Editing a nanobody against a SnoaL-like polyketide cyclase

The starting design is a 116-residue nanobody that sits across a patch of loops and helices on its target, a SnoaL-like polyketide cyclase. All structures and binding outcomes here are computed predictions, not experimental measurements.

Target sequence: MNRAENNTAIMKQFEIMINTADEALSRKLISEKASFFTPASPVPLYGGKGYLSVVHWMRQGFSDVQWKLEEMVAAEDKVAVRWTMTGTHDGDFLGIKATGKKISVCVMNFYYFDEDGKISNDIAAEGMIGILRGIGAMDR

Starting nanobody: EVQLVESGGGLVQPGRSLTLSCAASGFTVRSHWTGWYRQAPGKQRELVAAIWPGVTQYADSVKGRFTISRDNAKNSIYLQMNSLRPEDTALYYCAAFILLEVKMYWGQGTQVTVSS

A model of the two together, with the target as the first chain:
């Protein structure tokens, strides 16, 4: 299997990892030195535990949260992934009490792979929310 | 309104312990990134410890000596500081990141002085 095919196979296991919050799988797939940012943290998170902390954070507000892998474009050092993230707003999230509403959100990431074939970094799309926050339109 | 109020600082001898407390209001510590920073005279403010769901992070200089924790029912975070050293002397700040505002909030700080 060439590197791009292997990276694609890793992303299919990554889908299982995030949907089950599997710690052992996170250590298998994600470099201990991996670092990345999430909008909820002002400092980088690290490793498989860092990744799973975001899953646990989402589960606080959306106990049934799931990510469906919709499509991938793979290269030797990276994979771009389009996800659909779904869930029911059934817990407090960012100070907003549960509404019972369902979400279905397009999520896109680039995942980068190190020489050992493990995920070492990712970059997530921010979209219109990044613009609105940047100009202060969501203050108050 | 978001407020953070620290307490528990003081003067202690090297090798002793202190517990810092931070009472939060206007947001829920359970679902937000919170942490402790410190600033010694003439130095930049530095992250000491942080906590959010499933993760704690520590500066290398305090690993094994300091423990961050939170009490969701009291909406508070704590810093247990053991085996204190003179280099831990600093003004300690409680901090929280409020994602919807993209803003870091700070307490007024509590002084910790470690001297023989």
């Amino acid at each position: 299997m060439n590197r791009a095919e292997n990276n694609t196979a890793i992303m299919k296991q990554f889908e299982i990892m995030i949907n089950t919050a599997d710690e052992a799988l996170s250590r298998k797939l994600i470099s201990e030195k991996a670092s990345f940012f999430t909008p909820a943290s002002p400092v980088p998170l690290y490793g498989g535990k860092g990744y799973l902390s975001v899953v646990h954070w989402m589960r606080q507000g959306f106990s049934d949260v799931q990510w469906k892998l919709e499509e991938m474009v793979a290269a030797e050092d990276k994979v771009a992934v389009r996800w659909t993230m779904t869930g029911t707003h059934d817990g407090d999230f960012l100070g907003i009490k549960a509404t019972g509403k369902k979400i279905s959100v397009c999520v896109m990431n680039f995942y980068y792979f190190d020489e050992d074939g493990k995920i070492s970094n990712d970059i997530a799309a921010e979209g219109m929310i990044g613009i609105l926050r940047g100009i202060g339109a969501m203050d108050r | 309104e978001v407020q953070l109020v620290e307490s528990g600082g003081g003067l202690v001898q090297p090798g002793r312990s202190l517990t810092l407390s931070c009472a939060a209001s206007g947001f829920t510590v359970r679902s937000h990134w919170t942490g402790w920073y410190r600033q010694a005279p003439g130095k930049q403010r530095e992250l000491v410890a942080a906590i959010w769901p499933g993760v704690t992070q520590y500066a290398d200089s305090v690993k094994g000596r300091f423990t961050i924790s939170r009490d969701n029912a009291k909406n508070s975070i704590y810093l247990q500081m053991n085996s204190l050293r003179p280099e831990d002397t600093a003004l300690y700040y409680c901090a929280a990141f409020i994602l919807l505002e993209v803003k870091m909030y700070w307490g007024q700080g509590t002084q910790v002085t470690v001297s023989s």

Numbering is sequential along each chain and follows no antibody scheme. Of the nanobody's three binding loops, CDR1 reaches target W57, Q60 and L94 and lays its W33 against target S41, P42 and V43. CDR2 leans on the target helix carrying S53 and W57, while CDR3 spans target P39, P42, L94 and R133. Every edit is made to the binder, on the best design so far, called the baseline.

1. W52→F/V102→W. Binder W52 lies against target T38, A40, L45, S53, V54 and W57, while V102 touches target R133. Computed binding goes up, and both edits enter the baseline. F52 gives up target T38 and V54, W102 adds target P39, and binder W33 gains a hydrogen bond to target S41. A better-fitting ring at 52 or a longer reach at 102 could be responsible.

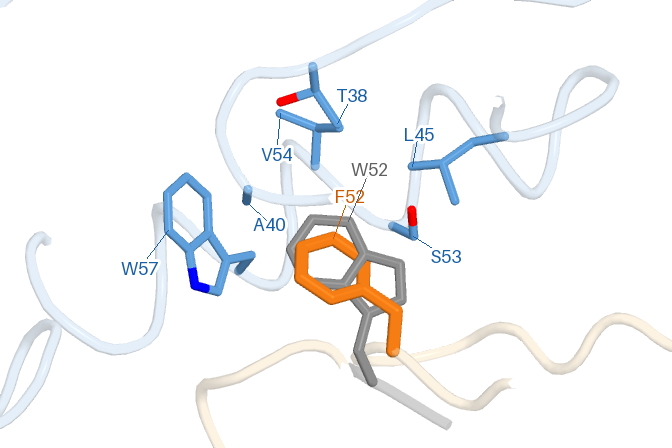
W52→F beside target A40, L45, S53 and W57, with the old side chain gray, the new one orange and target residues blue. Each close-up shows one of several predicted models, with close polar atoms joined by dashes; the text goes by what most predictions agree on, which may be fewer bonds.

2. P53→A/G54→I/V55→T. Binder P53 touches target W57, G54 has no steady partner, and V55 meets target K49 and S53. The design ranks better and becomes the baseline. I54 now covers target L52, S53 and H56, while the T55 hydroxyl and the backbone at binder positions 52, 54 and 55 hydrogen-bond to target S53. Together, the edits seem to fit CDR2 more closely to the helix.

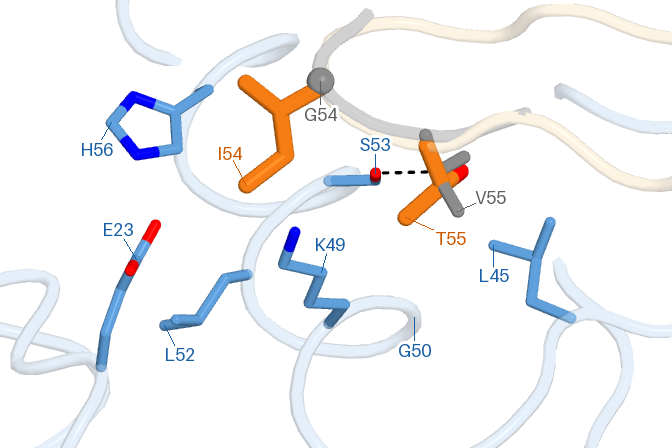
G54→I and V55→T with target K49, L52, S53 and H56.

3. S31→N. The backbone of binder S31 hydrogen-bonds to target W57. Computed binding is essentially unchanged, so serine stays. Asparagine keeps that bond and adds others to target Q60 and the L94 backbone. Such polar contacts may only repay the cost of displacing water.

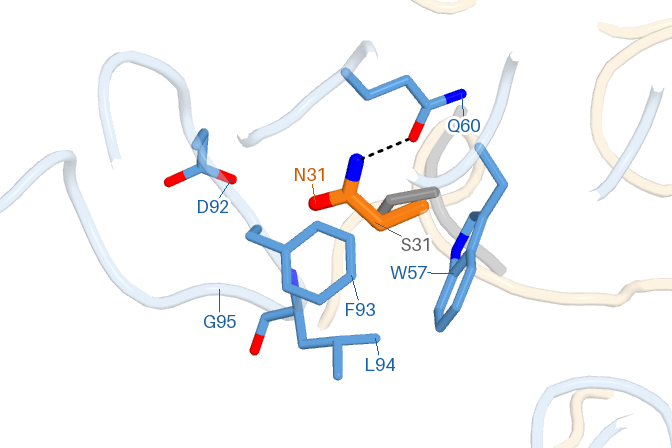
S31→N near target W57, Q60 and L94.

4. R30→S/I54→L/L100→I. Binder R30 rests against target Q60, I54 covers the helix, and L100 touches target L94 and I96. This version ranks far worse and is dropped. S30 keeps only a backbone bond to target Q60, and I100 merely grazes the leucine's partners. Since binder L54 retains the isoleucine's contacts, lost packing at 30 or 100 is the likelier cause.

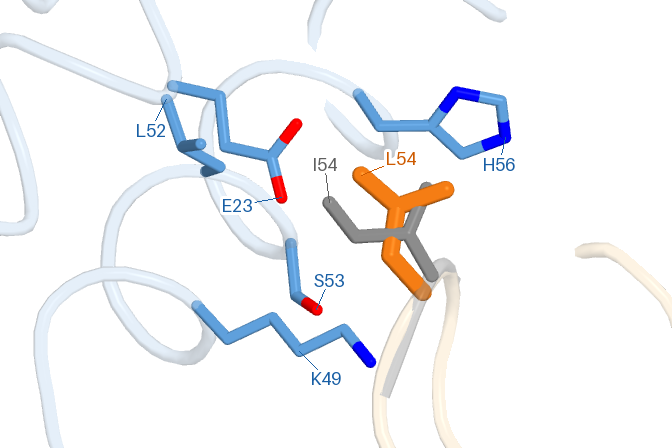
I54→L against target L52, S53 and H56.

5. S31→V/L100→S. Binder S31 bonds to target W57, and L100 lies on target L94 and I96. The modelled interface deteriorates sharply, and the baseline stands. V31 loses the bond, S100 loses target I96, and binder R30 and H32 let go of their partners. A small polar serine probably suits this greasy patch poorly, though the CDR1 disturbance may also matter.

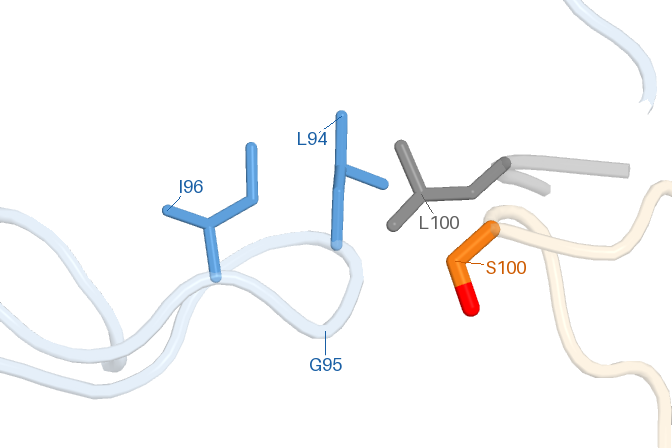
L100→S beside target L94, G95 and I96.

6. F97→P. The ring of binder F97 touches target A40 and P42. The design ranks about the same, and phenylalanine is retained. Proline hardly reaches those residues, and binder R30 and S31 lose their backbone bonds. New contacts from binder T28 to target Q60 and D92 may compensate.

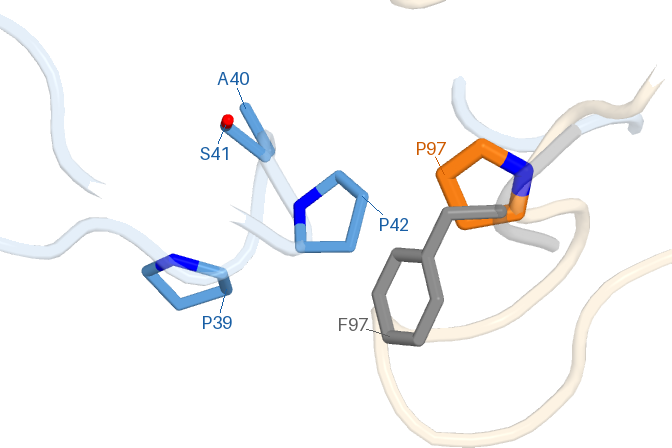
F97→P at the target loop from P39 to P42.

7. L100→F/E101→Y/W102→V. Binder L100 contacts target L94 and I96, E101 brushes target M138 and D139, and W102 meets target P39 and R133. Computed binding goes down, so none is kept. F100 leaves the leucine's patch, Y101 makes little contact, and V102 loses target P39. The new rings apparently fail to replace the lost packing.

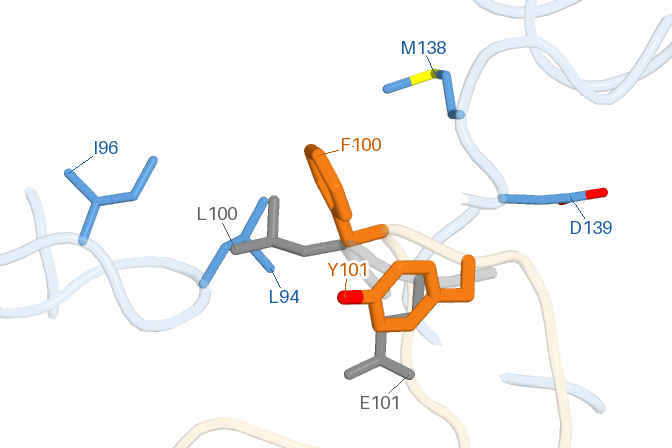
L100→F and E101→Y with target L94, I96, M138 and D139.

8. F52→I/L100→F. Binder F52 sits among target A40, L45, S53 and W57, with L100 on target L94 and I96. The variant is predicted to bind far more weakly and is set aside. F100 keeps the leucine's partners this time, but I52 no longer packs against target L45 or S53, and binder T55 loses its backbone bond. A branched chain may fill this site less well than a flat ring, although the edits are not separated.

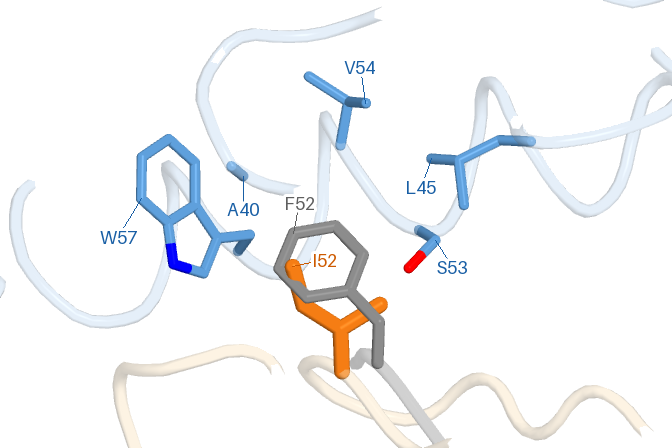
F52→I among target A40, L45, S53 and W57.

9. R30→S/M104→A. Binder R30 lies along target Q60, and M104 touches target P42. The pair ranks worse, leaving the baseline in place. Both shorter side chains lose their packing, and binder W102 slips off target P39. Reach probably matters at one or both positions.

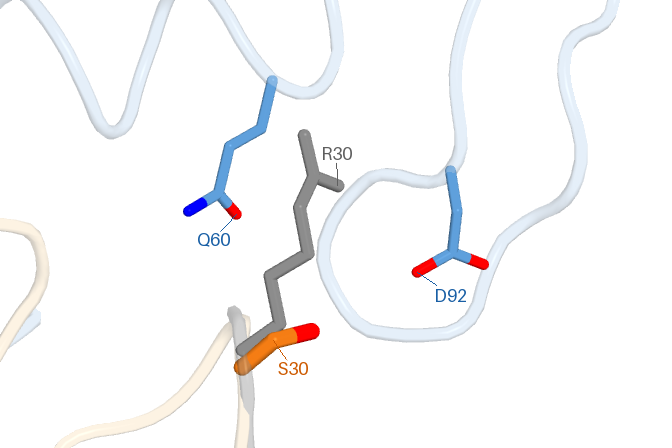
R30→S near target Q60 and D92.

10. F97→W. Binder F97 rests on target A40 and P42. The modelled interface improves, and W97 joins the baseline. Tryptophan keeps those partners, adds target S41 and hydrogen-bonds to the backbone of target P39. Its broader ring carries an NH donor that phenylalanine lacks, which plausibly explains the gain.

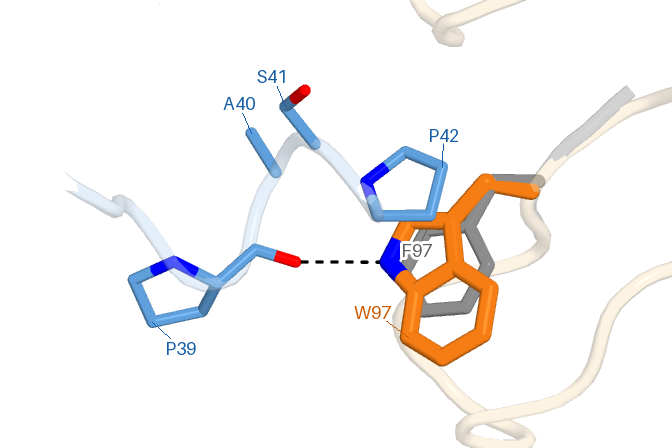
F97→W beside target P39, A40, S41 and P42.

11. W97→A. Binder W97 engages the target loop from P39 to P42. Computed binding falls steeply, so tryptophan stays. Alanine reaches only target P42, suggesting that the ring's coverage, its hydrogen bond or both contribute heavily.

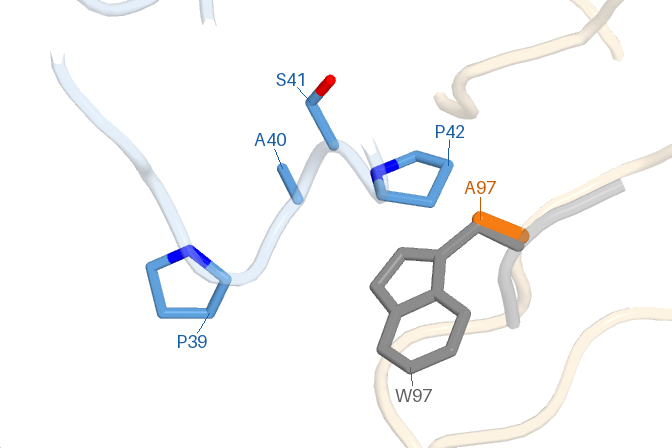
W97→A beside target P39, A40, S41 and P42.

12. S31→D/A53→G/L100→S. Binder S31 bonds to target W57, A53 touches target S53, and L100 covers target L94 and I96. The result ranks far worse and is discarded. D31 keeps its bond, but G53 hardly meets the helix, binder T55 loses its side-chain bond, and S100 leaves the hydrophobic patch. Loosening in both CDR2 and CDR3 is a reasonable explanation.

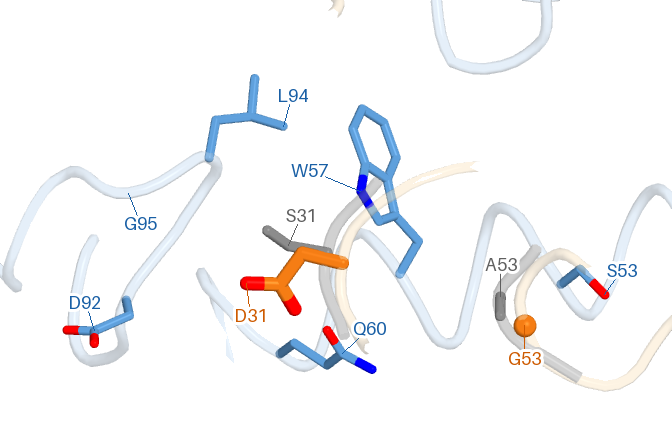
S31→D and A53→G with target S53, W57 and Q60.

13. S31→T/A53→H/I54→T. Binder S31 bonds to target W57, A53 meets target S53, and I54 spans target L52, S53 and H56. Weaker binding is predicted, and the baseline holds. T31 keeps the bond and H53 gains target H56 and Q60, but T54 has no stable contact. Losing the isoleucine's nonpolar surface may outweigh what histidine adds.

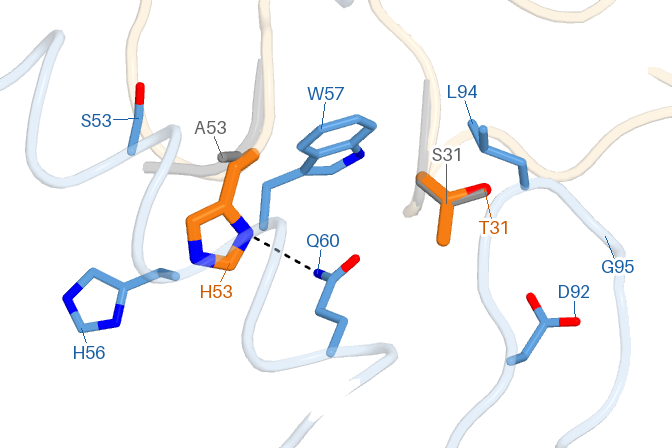
S31→T and A53→H with target S53, H56, W57 and Q60.

14. F52→W/L99→Y. Binder F52 contacts target A40, L45, S53 and W57, while L99 touches target P39, W57 and L94. The modelled interface deteriorates, and neither edit is kept. W52 regains target T38 and V54 but loses the backbone bond to target S53, and Y99 trades target W57 for A40. Either larger ring could be crowding this shared site.

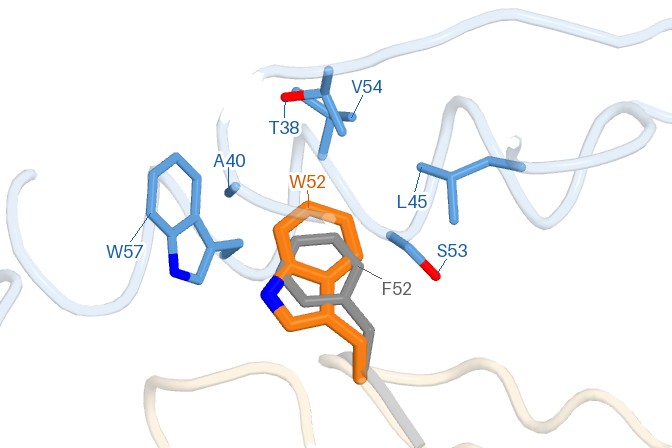
F52→W among target T38, A40, L45, S53, V54 and W57.

15. W97→M. Binder W97 bonds to target P39 and covers target A40, S41 and P42. The design is predicted to bind much more weakly, so the edit is dropped. Methionine, like alanine, retains only target P42. A long hydrophobic chain appears to be no substitute for the indole ring.

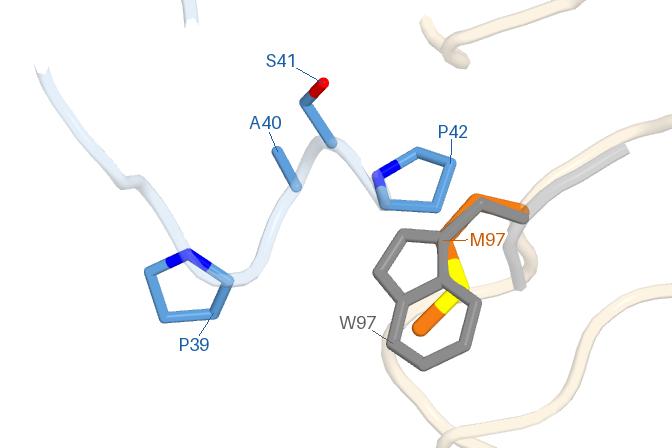
W97→M at the target loop from P39 to P42.

16. W97→F/W102→Q. Binder W97 lies along that same target loop, and W102 touches target P39 and R133. Computed binding goes down, and both tryptophans remain. Q102 gains a hydrogen bond to target R133, but neither new residue engages target P39. Reversing the gain from trial 10 could explain the decline, so the glutamine's own effect is unclear.

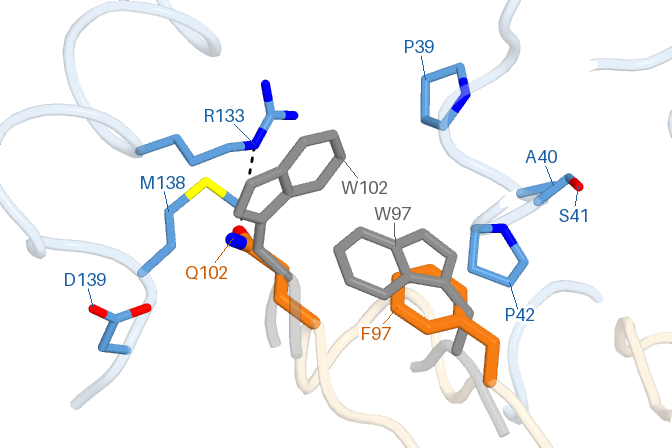
W97→F and W102→Q with target P39, A40, P42 and R133.

The best design overall comes from trial 10 and carries W52→F/P53→A/G54→I/V55→T/F97→W/V102→W. It ranks far better than the start, and its interface is predicted with confidence.

Final nanobody: EVQLVESGGGLVQPGRSLTLSCAASGFTVRSHWTGWYRQAPGKQRELVAAIFAITTQYADSVKGRFTISRDNAKNSIYLQMNSLRPEDTALYYCAAWILLEWKMYWGQGTQVTVSS

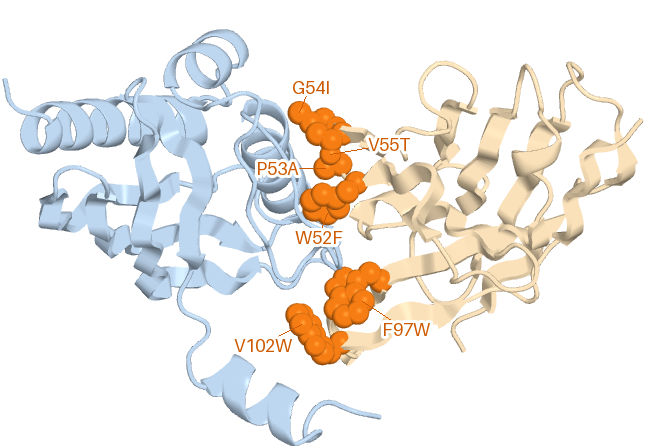
The whole final complex, with the target pale blue, the binder pale orange and side chains that differ from the start as orange spheres.

The predictions favor a binder that holds the target's P39–P42 loop, the helix around S53 and the L94/I96 patch together. The clearest preference, isolated by single edits, is tryptophan at binder position 97, which covers the loop and donates a hydrogen bond to its backbone. Binder W33, W102 and M104 surround the same loop.

On the helix, the favored binder combination is a medium-sized aromatic at 52, alanine at 53, a branched hydrophobic side chain at 54 and a threonine hydroxyl at 55. Binder leucines at 99 and 100 cover the hydrophobic patch, and the long R30 lies against target Q60. These preferences rest on combined edits and are less certain.

The predictions argue against giving up the tryptophan at 97, especially for alanine or methionine. They also suggest caution in replacing binder L100 or shortening binder R30, since every trial that does so ranks worse. Extra hydrogen bonds alone, as with asparagine at binder position 31, need not raise computed binding.